# Sequence changes in a minibinder against a 2'-5' RNA ligase

The target is a 2'-5' RNA ligase from Halobacteroidaceae, possibly a single domain of the full protein. Its site is a mostly helical surface with an adjoining loop, where nonpolar side chains lie among charged and polar ones.

Target sequence: MEADLSNELFIVLTLPQKDLSAALKIQELISKEYNLYPHNNYPELHITLNRINKKEITTGKKILNEIATDINKVNINITNLECLMTKESFIVLEVKETETLTKLANKLHSKLTQAGISSINNYNNWKFHITLISNFLTANPIPQPELKKLCLNLDGLGQPISTSAKAIEIWRPTLDSDKKVITSIKL

Starting binder, 69 residues: SQLSEEEQKERIKEGSEILKKLKGKSREEQKKILEDNKDKIEEIGNQNNPELRTLYLIFVIIISFLFFN

Computed backbone of the complex, before any changes:
């Protein structure tokens, strides 16, 4: 089920930028070629773990604080560029499941579901990824046939990266860096 | 300078073949393939043809990934 940008918040893992320099360069190169973000305000690279309705922000914060007391290190293994083809094509980095990532994501989803606030319906098929390029909040969307062609040419390329999550955060779906982060818990 | 339409079509084919050669190769093999084809890649990047510009973009992305982490 696709995100409802007017009504949903994202629960994400952030990553150390120093470990993502090549990915950030690729995002910049494609974004400039297609003028996707005329103000150079590229979306921050992240892993989405879940979504909640914006009305549930207080409960979402409480759940994050409860989970954070038990989190030590969340290992993130990035394999390669991948073409994620749902209704639209996304150029992403594939994220392999690790024990610590899966444990965190499952605990978060369980608590959100028990509270009745998770906005995702098909969690068992949830695939972790880091979106590099999509038409999300772009000024100049790439036409789907062109995005698909570009995506397929990049599929499978790249080298593995091992890192760990920097923080778990709740985000508004915005490019405004002053408004994006609702809460942040360093891991 | 700009190539003719027929030469541009040939360069699209050649660039696509280079991309195919890169699939499934080790990092060092990919570096060698890109270095061996450096002149062709640069010629592709000098063209205004939108398909050649996209192809060049893909090569620059791959090079950035291989050489600059």
């Amino acid at each position: 089920m696709e995100a409802d940008l007017s009504n949903e918040l994202f629960i994400v893992l952030t990553l150390p930028q120093k470990d993502l320099s090549a990915a950030l360069k690729i995002q910049e190169l494609i974004s400039k070629e297609y003028n996707l973000y005329p103000h150079n305000n590229y979306p921050e690279l992240h892993i989405t773990l879940n979504r909640i309705n914006k009305k549930e922000i207080t409960t979402g914060k409480k759940i994050l604080n409860e989970i954070a007391t038990d989190i030590n290190k969340v290992n993130i293994n990035i394999t390669n560029l991948e073409c994620l083809m749902t209704k639209e094509s996304f150029i992403v980095l594939e994220v392999k499941e690790t024990e610590t990532l899966t444990k965190l994501a499952n605990k978060l989803h369980s608590k959100l579901t028990q509270a009745g606030i998770s906005s995702i319906n098909n969690y068992n098929n949830w695939k972790f990824h880091i979106t590099l390029i999509s038409n999300f909040l772009t000024a100049n969307p790439i036409p789907q046939p062109e995005l698909k062609k570009l995506c397929l040419n990049l599929d499978g390329l790249g080298q593995p990266i091992s890192t760990s999550a920097k923080a778990i955060e709740i985000w508004r779906p915005t490019l405004d860096s002053d408004k994006k982060v609702i809460t942040s818990i360093k891991l | 300078s700009q190539l003719s339409e027929e030469e541009q079509k040939e360069r699209i084919k050649e660039g696509s073949e280079i991309l195919k050669k890169l699939k499934g190769k080790s990092r060092e093999e990919q570096k060698k393939i890109l270095e061996d084809n450096k002149d062709k890649i640069e010629e592709i990047g000098n063209q205004n043809n939108p398909e050649l510009r996209t192809l060049y973009l893909i090569f620059v992305i791959i090079i950035s990934f291989l050489f600059f982490n």

At the start, binder helix 3 lies against target Ala22, Ile26, Leu29, Ile30 and Glu33, and against a second stretch comprising Leu150, Asn153, Leu154, Leu157 and Gly158. All structures and outcomes here are inferred from computational prediction, not measured. Each step changes the binder and is compared with the parent sequence, the best design up to that point.

## 1. p.Glu51Leu

The change p.Glu51Leu scores below the parent sequence. Binder Glu51, in helix 3, only grazes target Lys149, and the variant cannot be placed reliably on the target. Leucine may forfeit a loose attraction between opposite charges.

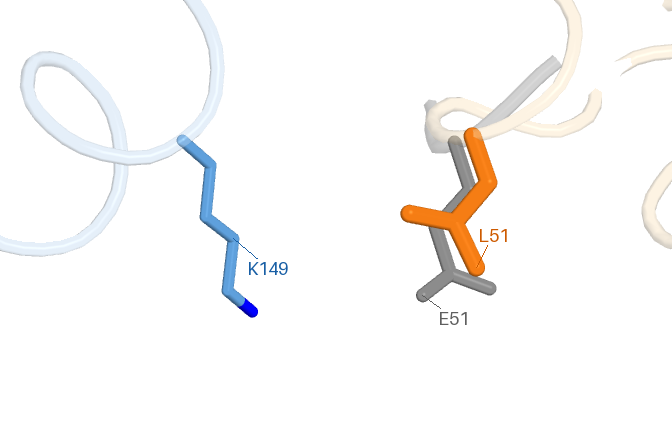
The p.Glu51Leu change near target Lys149, with the old side chain gray, the new one orange and target residues blue. Here and below, any dashes link polar atoms that lie close in one sampled model; the text follows the consensus of the predictions, so the two can differ.

## 2. p.Val60Phe + p.Phe65Leu

Together, p.Val60Phe + p.Phe65Leu score about level with the parent sequence and are not kept. In helix 3, binder position 60 rests on target Leu29 with either side chain. Binder Leu65 retains target Ile26 but lacks the phenylalanine's contacts with Ala22 and Gly158. This step cannot separate the two effects.

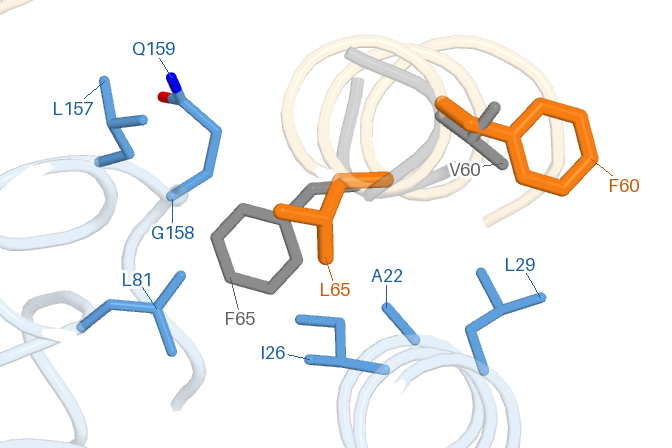
The p.Val60Phe + p.Phe65Leu changes with target Ala22, Ile26, Leu29 and Gly158.

## 3. p.Leu57Met

The change p.Leu57Met is predicted to be tolerated, with no advantage, so leucine stays. Binder Leu57, in helix 3, lies against target Leu29 and Glu33, whereas methionine meets Ile30, Glu33, Tyr34 and Leu150. A flexible nonpolar chain of similar size appears to serve equally well.

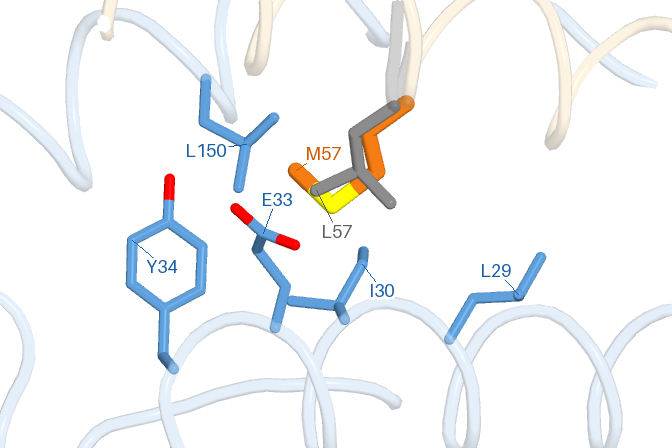
The p.Leu57Met change among target Leu29, Ile30, Glu33, Tyr34 and Leu150.

## 4. p.Leu19Phe + p.Leu57Glu

The pair p.Leu19Phe + p.Leu57Glu gives a large predicted loss, with no dependable model of the complex. Beforehand, binder Leu19 in helix 1 skims target Asn153, and binder Leu57 contacts target Leu29 and Glu33. Glutamate plausibly suits neither of those last neighbours, one nonpolar and one acidic, but the phenylalanine may also contribute.

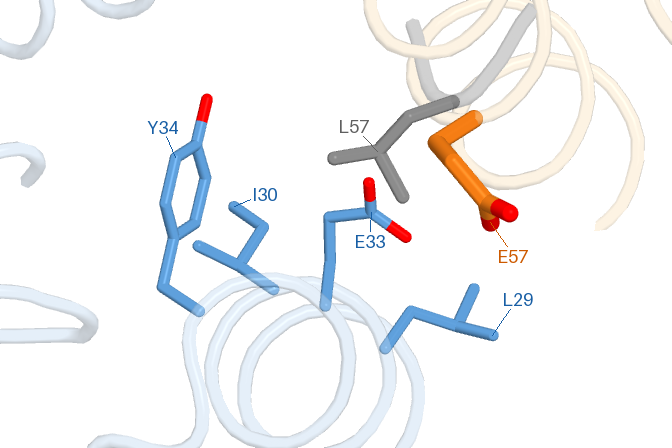
The p.Leu57Glu change, overlaid on the parent's pose, with target Leu29, Ile30, Glu33 and Tyr34.

## 5. p.Leu19Glu

On its own, p.Leu19Glu is predicted to be damaging. The variant's placement is uncertain, and the leucine's marginal contact with target Asn153 does little to explain the loss. A charge here might disturb packing between the binder's own helices.

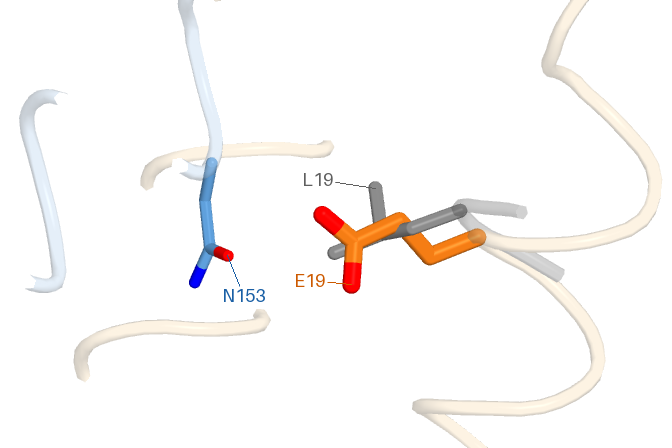
The p.Leu19Glu change beside target Asn153.

## 6. p.Gln30Met

With p.Gln30Met, the prediction is essentially unchanged and the parent sequence stands. Binder Gln30, in helix 2, brushes target Leu157 and Gln159, while methionine makes no consistent contact. Elsewhere, binder Leu57 gains target Leu150, and binder Lys23 loses its hydrogen bond to the backbone of target Asp155. These shifts may cancel or simply matter little.

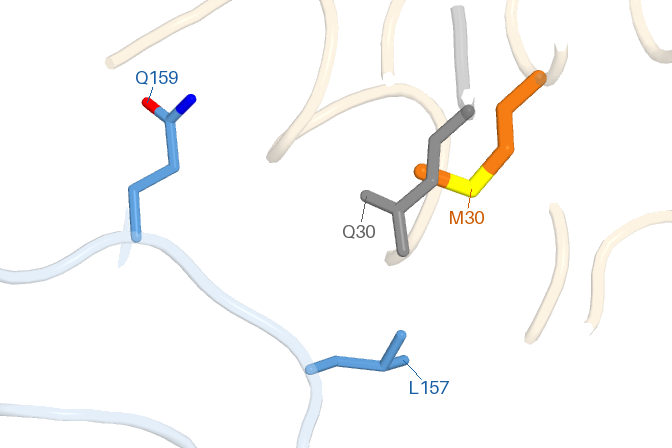
The p.Gln30Met change near target Leu157 and Gln159.

## 7. p.Phe65Leu

Made alone, p.Phe65Leu scores above the parent sequence and is carried forward. This helix 3 position keeps target Ile26 and Gly158 and exchanges Ala22 for Leu157. Leucine may fit against the target loop more comfortably than a rigid ring does. The comparison with step 2 suggests that p.Val60Phe offsets this benefit.

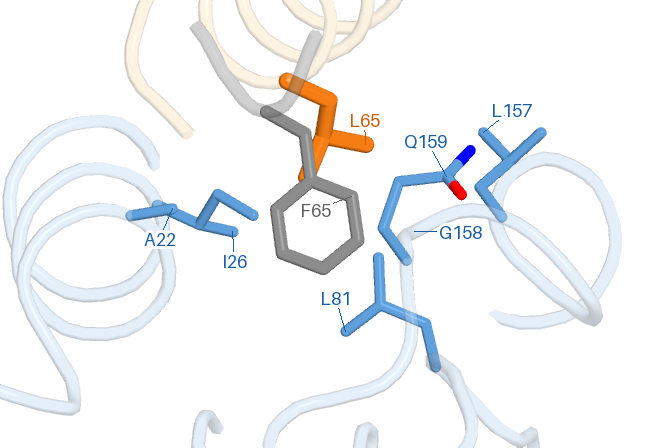
The p.Phe65Leu change with target Ala22, Ile26, Leu157 and Gly158.

## 8. p.Leu57Trp

The p.Leu57Trp variant scores far below the parent sequence. Binder Leu57 now sits among target Leu29, Ile30, Glu33 and Leu150, and with tryptophan no reliable arrangement emerges. The indole ring is probably too bulky for a space that accepts leucine or methionine.

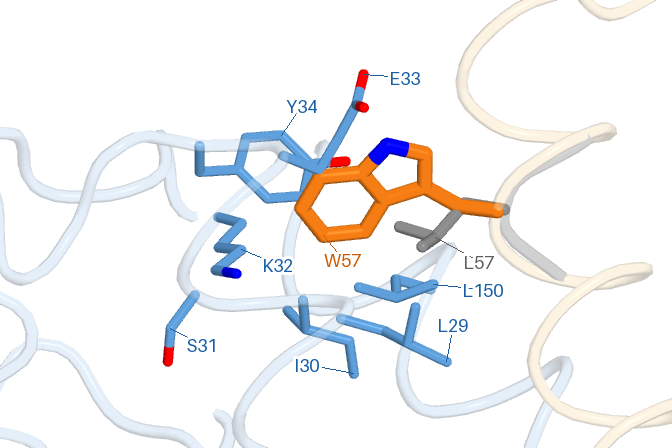
The p.Leu57Trp change, overlaid on the parent's pose, with target Leu29, Ile30, Glu33, Tyr34 and Leu150.

## 9. p.Arg53Ala

For p.Arg53Ala, the result is a predicted loss. Binder Arg53, in helix 3, forms a salt bridge with target Glu33, whereas alanine has no lasting contact. Removal of the charge pair is the likely cause, and a new contact between binder Leu19 and target Asn153 does not compensate.

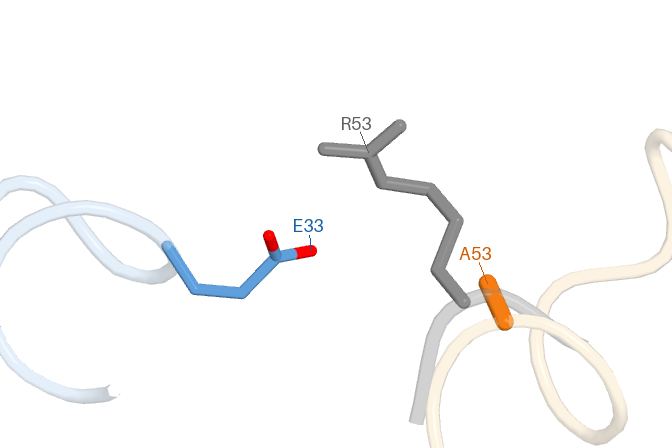
The p.Arg53Ala change opposite target Glu33.

## 10. p.Leu57Val

The change p.Leu57Val is predicted to be damaging. Valine keeps target Glu33 but no longer reaches Leu29, Ile30 or Leu150. Although binder Thr54 gains a hydrogen bond to target Glu146, the shorter, β-branched side chain seems to leave the nonpolar patch underfilled.

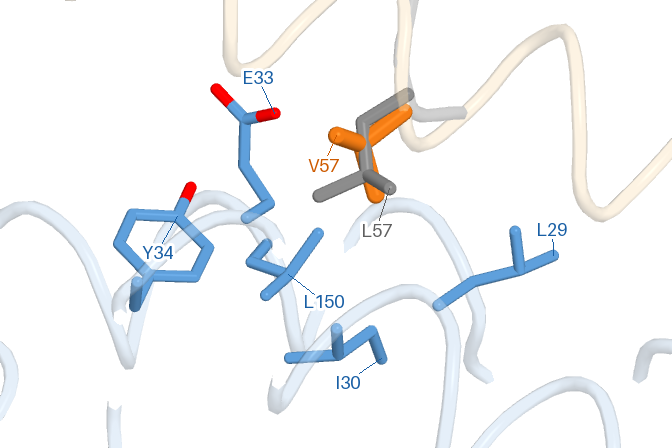
The p.Leu57Val change among target Leu29, Ile30, Glu33 and Leu150.

## 11. p.Leu19Val + p.Leu57Asn

Combined, p.Leu19Val + p.Leu57Asn score below the parent sequence. Binder position 19 still just grazes target Asn153, while binder Asn57 retains only a faint contact with target Glu33. Binder Val60 and Leu65 lose target Leu29 and Gly158, respectively, although binder Lys23 gains a hydrogen bond to the target Leu152 backbone and binder Arg53 settles against target Glu33. Lost nonpolar packing at position 57 is a plausible cause, but neither change is isolated.

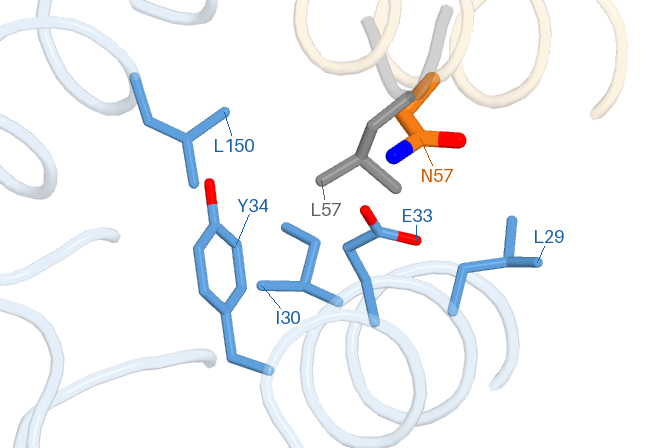
The p.Leu57Asn change with target Leu29, Ile30, Glu33 and Leu150.

## 12. p.Ser16Asp

The change p.Ser16Asp brings a large predicted gain and enters the parent sequence. In helix 1, binder Ser16 has no consistent partner, but aspartate forms a salt bridge with target Lys149. Binder Thr54 also comes to rest on target Lys149 and Leu150, and binder Arg53 on target Glu33. The new charge pair probably anchors helix 1 and helps seat helix 3.

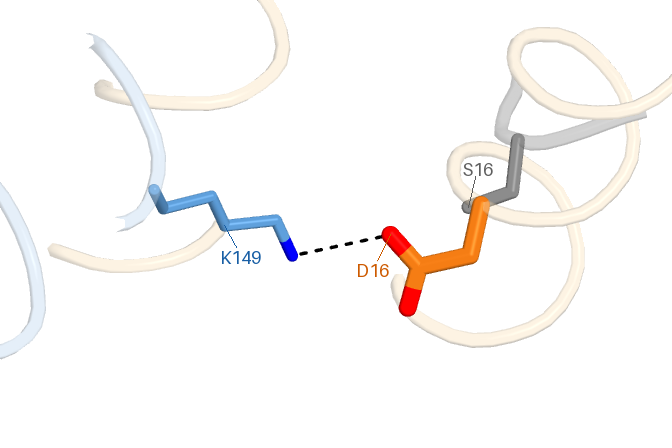
The p.Ser16Asp change beside target Lys149.

## 13. p.Ile12Gln

The p.Ile12Gln variant scores below the parent sequence. Either side chain at this helix 1 position makes only glancing contact with target Lys149, but binder Leu55 loses its packing against that lysine. Isoleucine may therefore act indirectly, by supporting nearby binder residues.

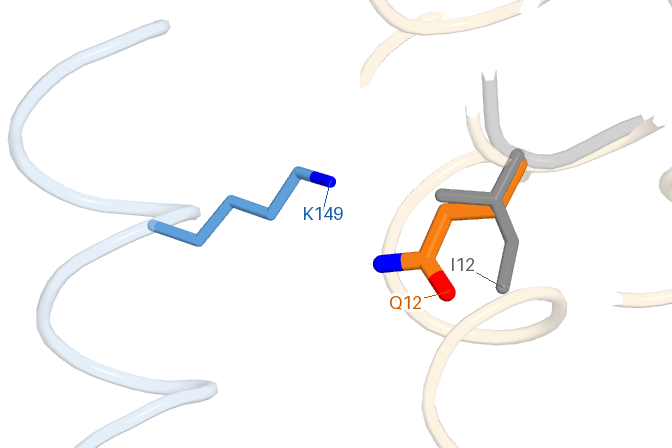
The p.Ile12Gln change near target Lys149.

## 14. p.Leu57Gly

The change p.Leu57Gly is predicted to be severely damaging, and the complex can no longer be modelled with confidence. Glycine removes the side chain that meets target Leu29, Ile30, Glu33 and Leu150. It probably leaves a cavity and may also loosen helix 3.

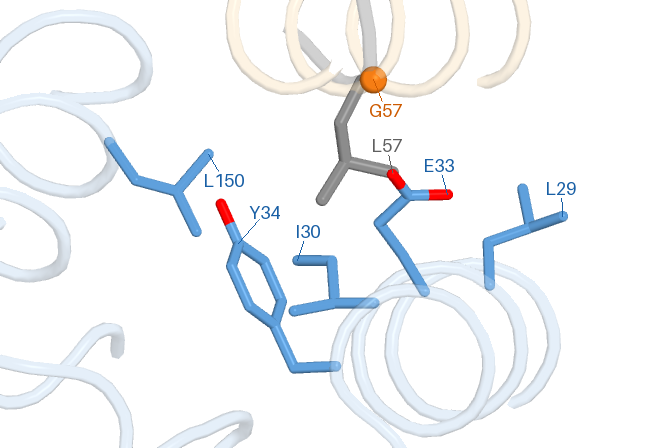
The p.Leu57Gly change among target Leu29, Ile30, Glu33 and Leu150.

## 15. p.Gly45Glu + p.Ser64Tyr

The pair p.Gly45Glu + p.Ser64Tyr is predicted to be advantageous, and both changes are kept. Binder loop position 45 has no stable target contact before or after. In helix 3, tyrosine lies against target Ala22 and Lys25, which serine does not engage. A ring can cover both a methyl group and the aliphatic stem of lysine, a plausible source of the gain, though a contribution from the glutamate cannot be excluded.

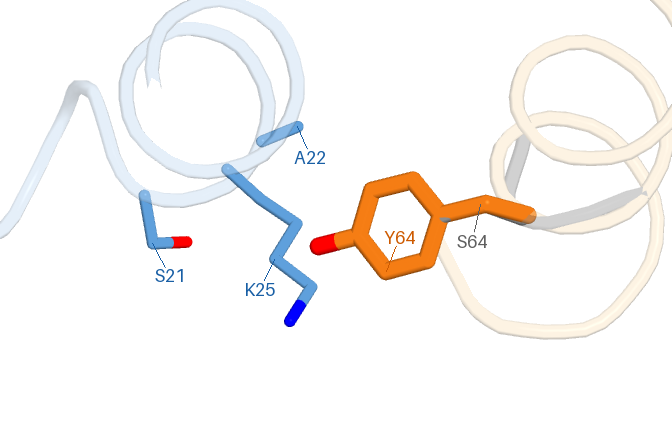
The p.Ser64Tyr change with target Ser21, Ala22 and Lys25.

## 16. p.Ile61Glu

With p.Ile61Glu, the design scores far below the parent sequence. Binder Ile61, in helix 3, nests against target Ile26, Ile30 and Leu154, whereas glutamate contacts Leu29 instead. Binder Leu19 picks up target Asn153, but this appears a poor exchange for a hydrophobic cluster in which a carboxylate would be costly to bury.

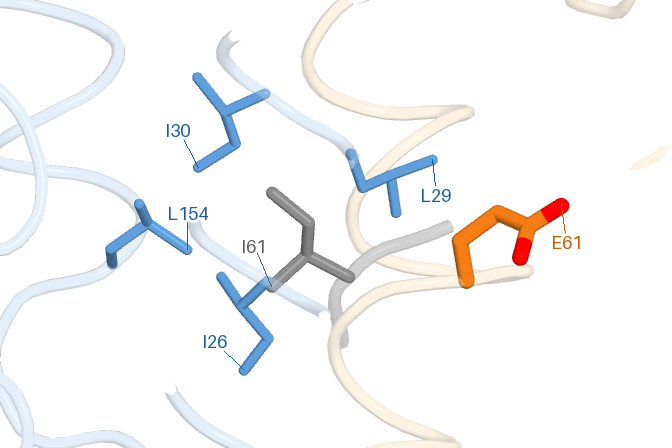
The p.Ile61Glu change among target Ile26, Leu29, Ile30 and Leu154.

## 17. p.Ile61Val + p.Tyr64Trp

Together, p.Ile61Val + p.Tyr64Trp give a predicted loss and are not kept. Valine retains target Ile26, Ile30 and Leu154, and tryptophan retains target Ala22 and Lys25. Binder Leu57 trades target Leu29 for Tyr34, while binder Val60 gains target Leu29. Such similar contacts do not explain the loss or assign it to either change.

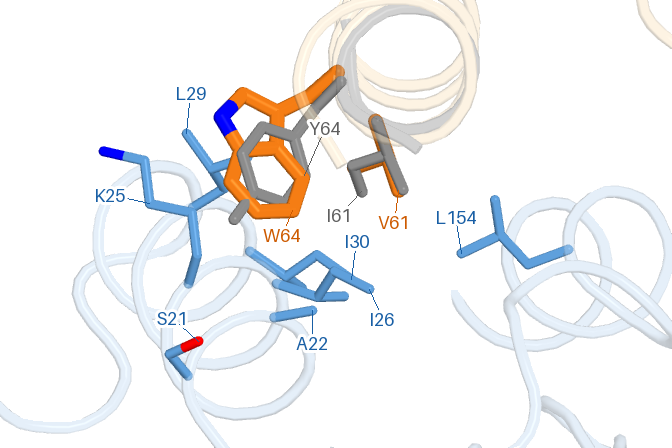
The p.Ile61Val + p.Tyr64Trp changes with target Ala22, Lys25, Ile26, Ile30 and Leu154.

## The final design and the target's preferences

The best design is that of step 15, carrying p.Ser16Asp + p.Gly45Glu + p.Ser64Tyr + p.Phe65Leu. It scores far above the start, and its interface is predicted with confidence.

Final binder: SQLSEEEQKERIKEGDEILKKLKGKSREEQKKILEDNKDKIEEIENQNNPELRTLYLIFVIIIYLLFFN

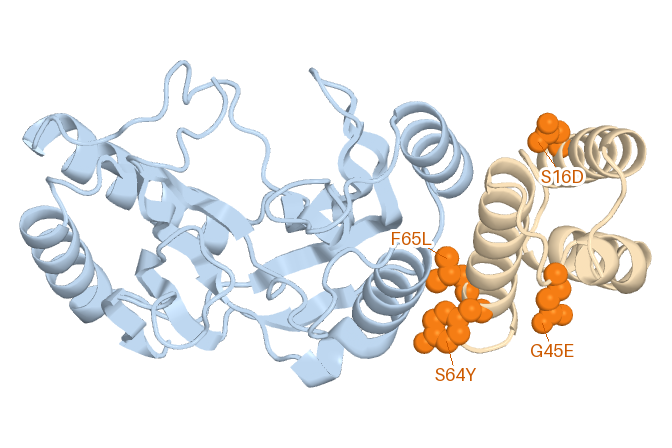
The final complex, with the target pale blue, the binder pale orange and side chains that differ from the start as orange spheres.

The predictions favor a helix presenting medium-sized aliphatic side chains to the target's nonpolar surface. Binder Leu57, for which methionine is tolerated, covers target Leu29, Ile30 and Leu150. Binder Ile61 meets target Ile26, Ile30 and Leu154, and binder Leu65 reaches the target loop. Binder Thr54, Leu55, Ile58 and Ile62 extend this face, with the threonine hydrogen-bonded to target Tyr34, though none of these is varied.

Around that core, the predictions favor complementary charges: binder Asp16 opposite target Lys149 and binder Arg53 opposite target Glu33. Binder Tyr64 over target Ala22 and Lys25 also looks useful, although it is introduced only alongside another change. They disfavor shorter, polar or very bulky side chains at binder position 57, and glutamate at position 61. Binder Ile12, Leu19 and Glu51 also appear worth keeping despite their marginal target contacts, since the replacements tried there give predicted losses.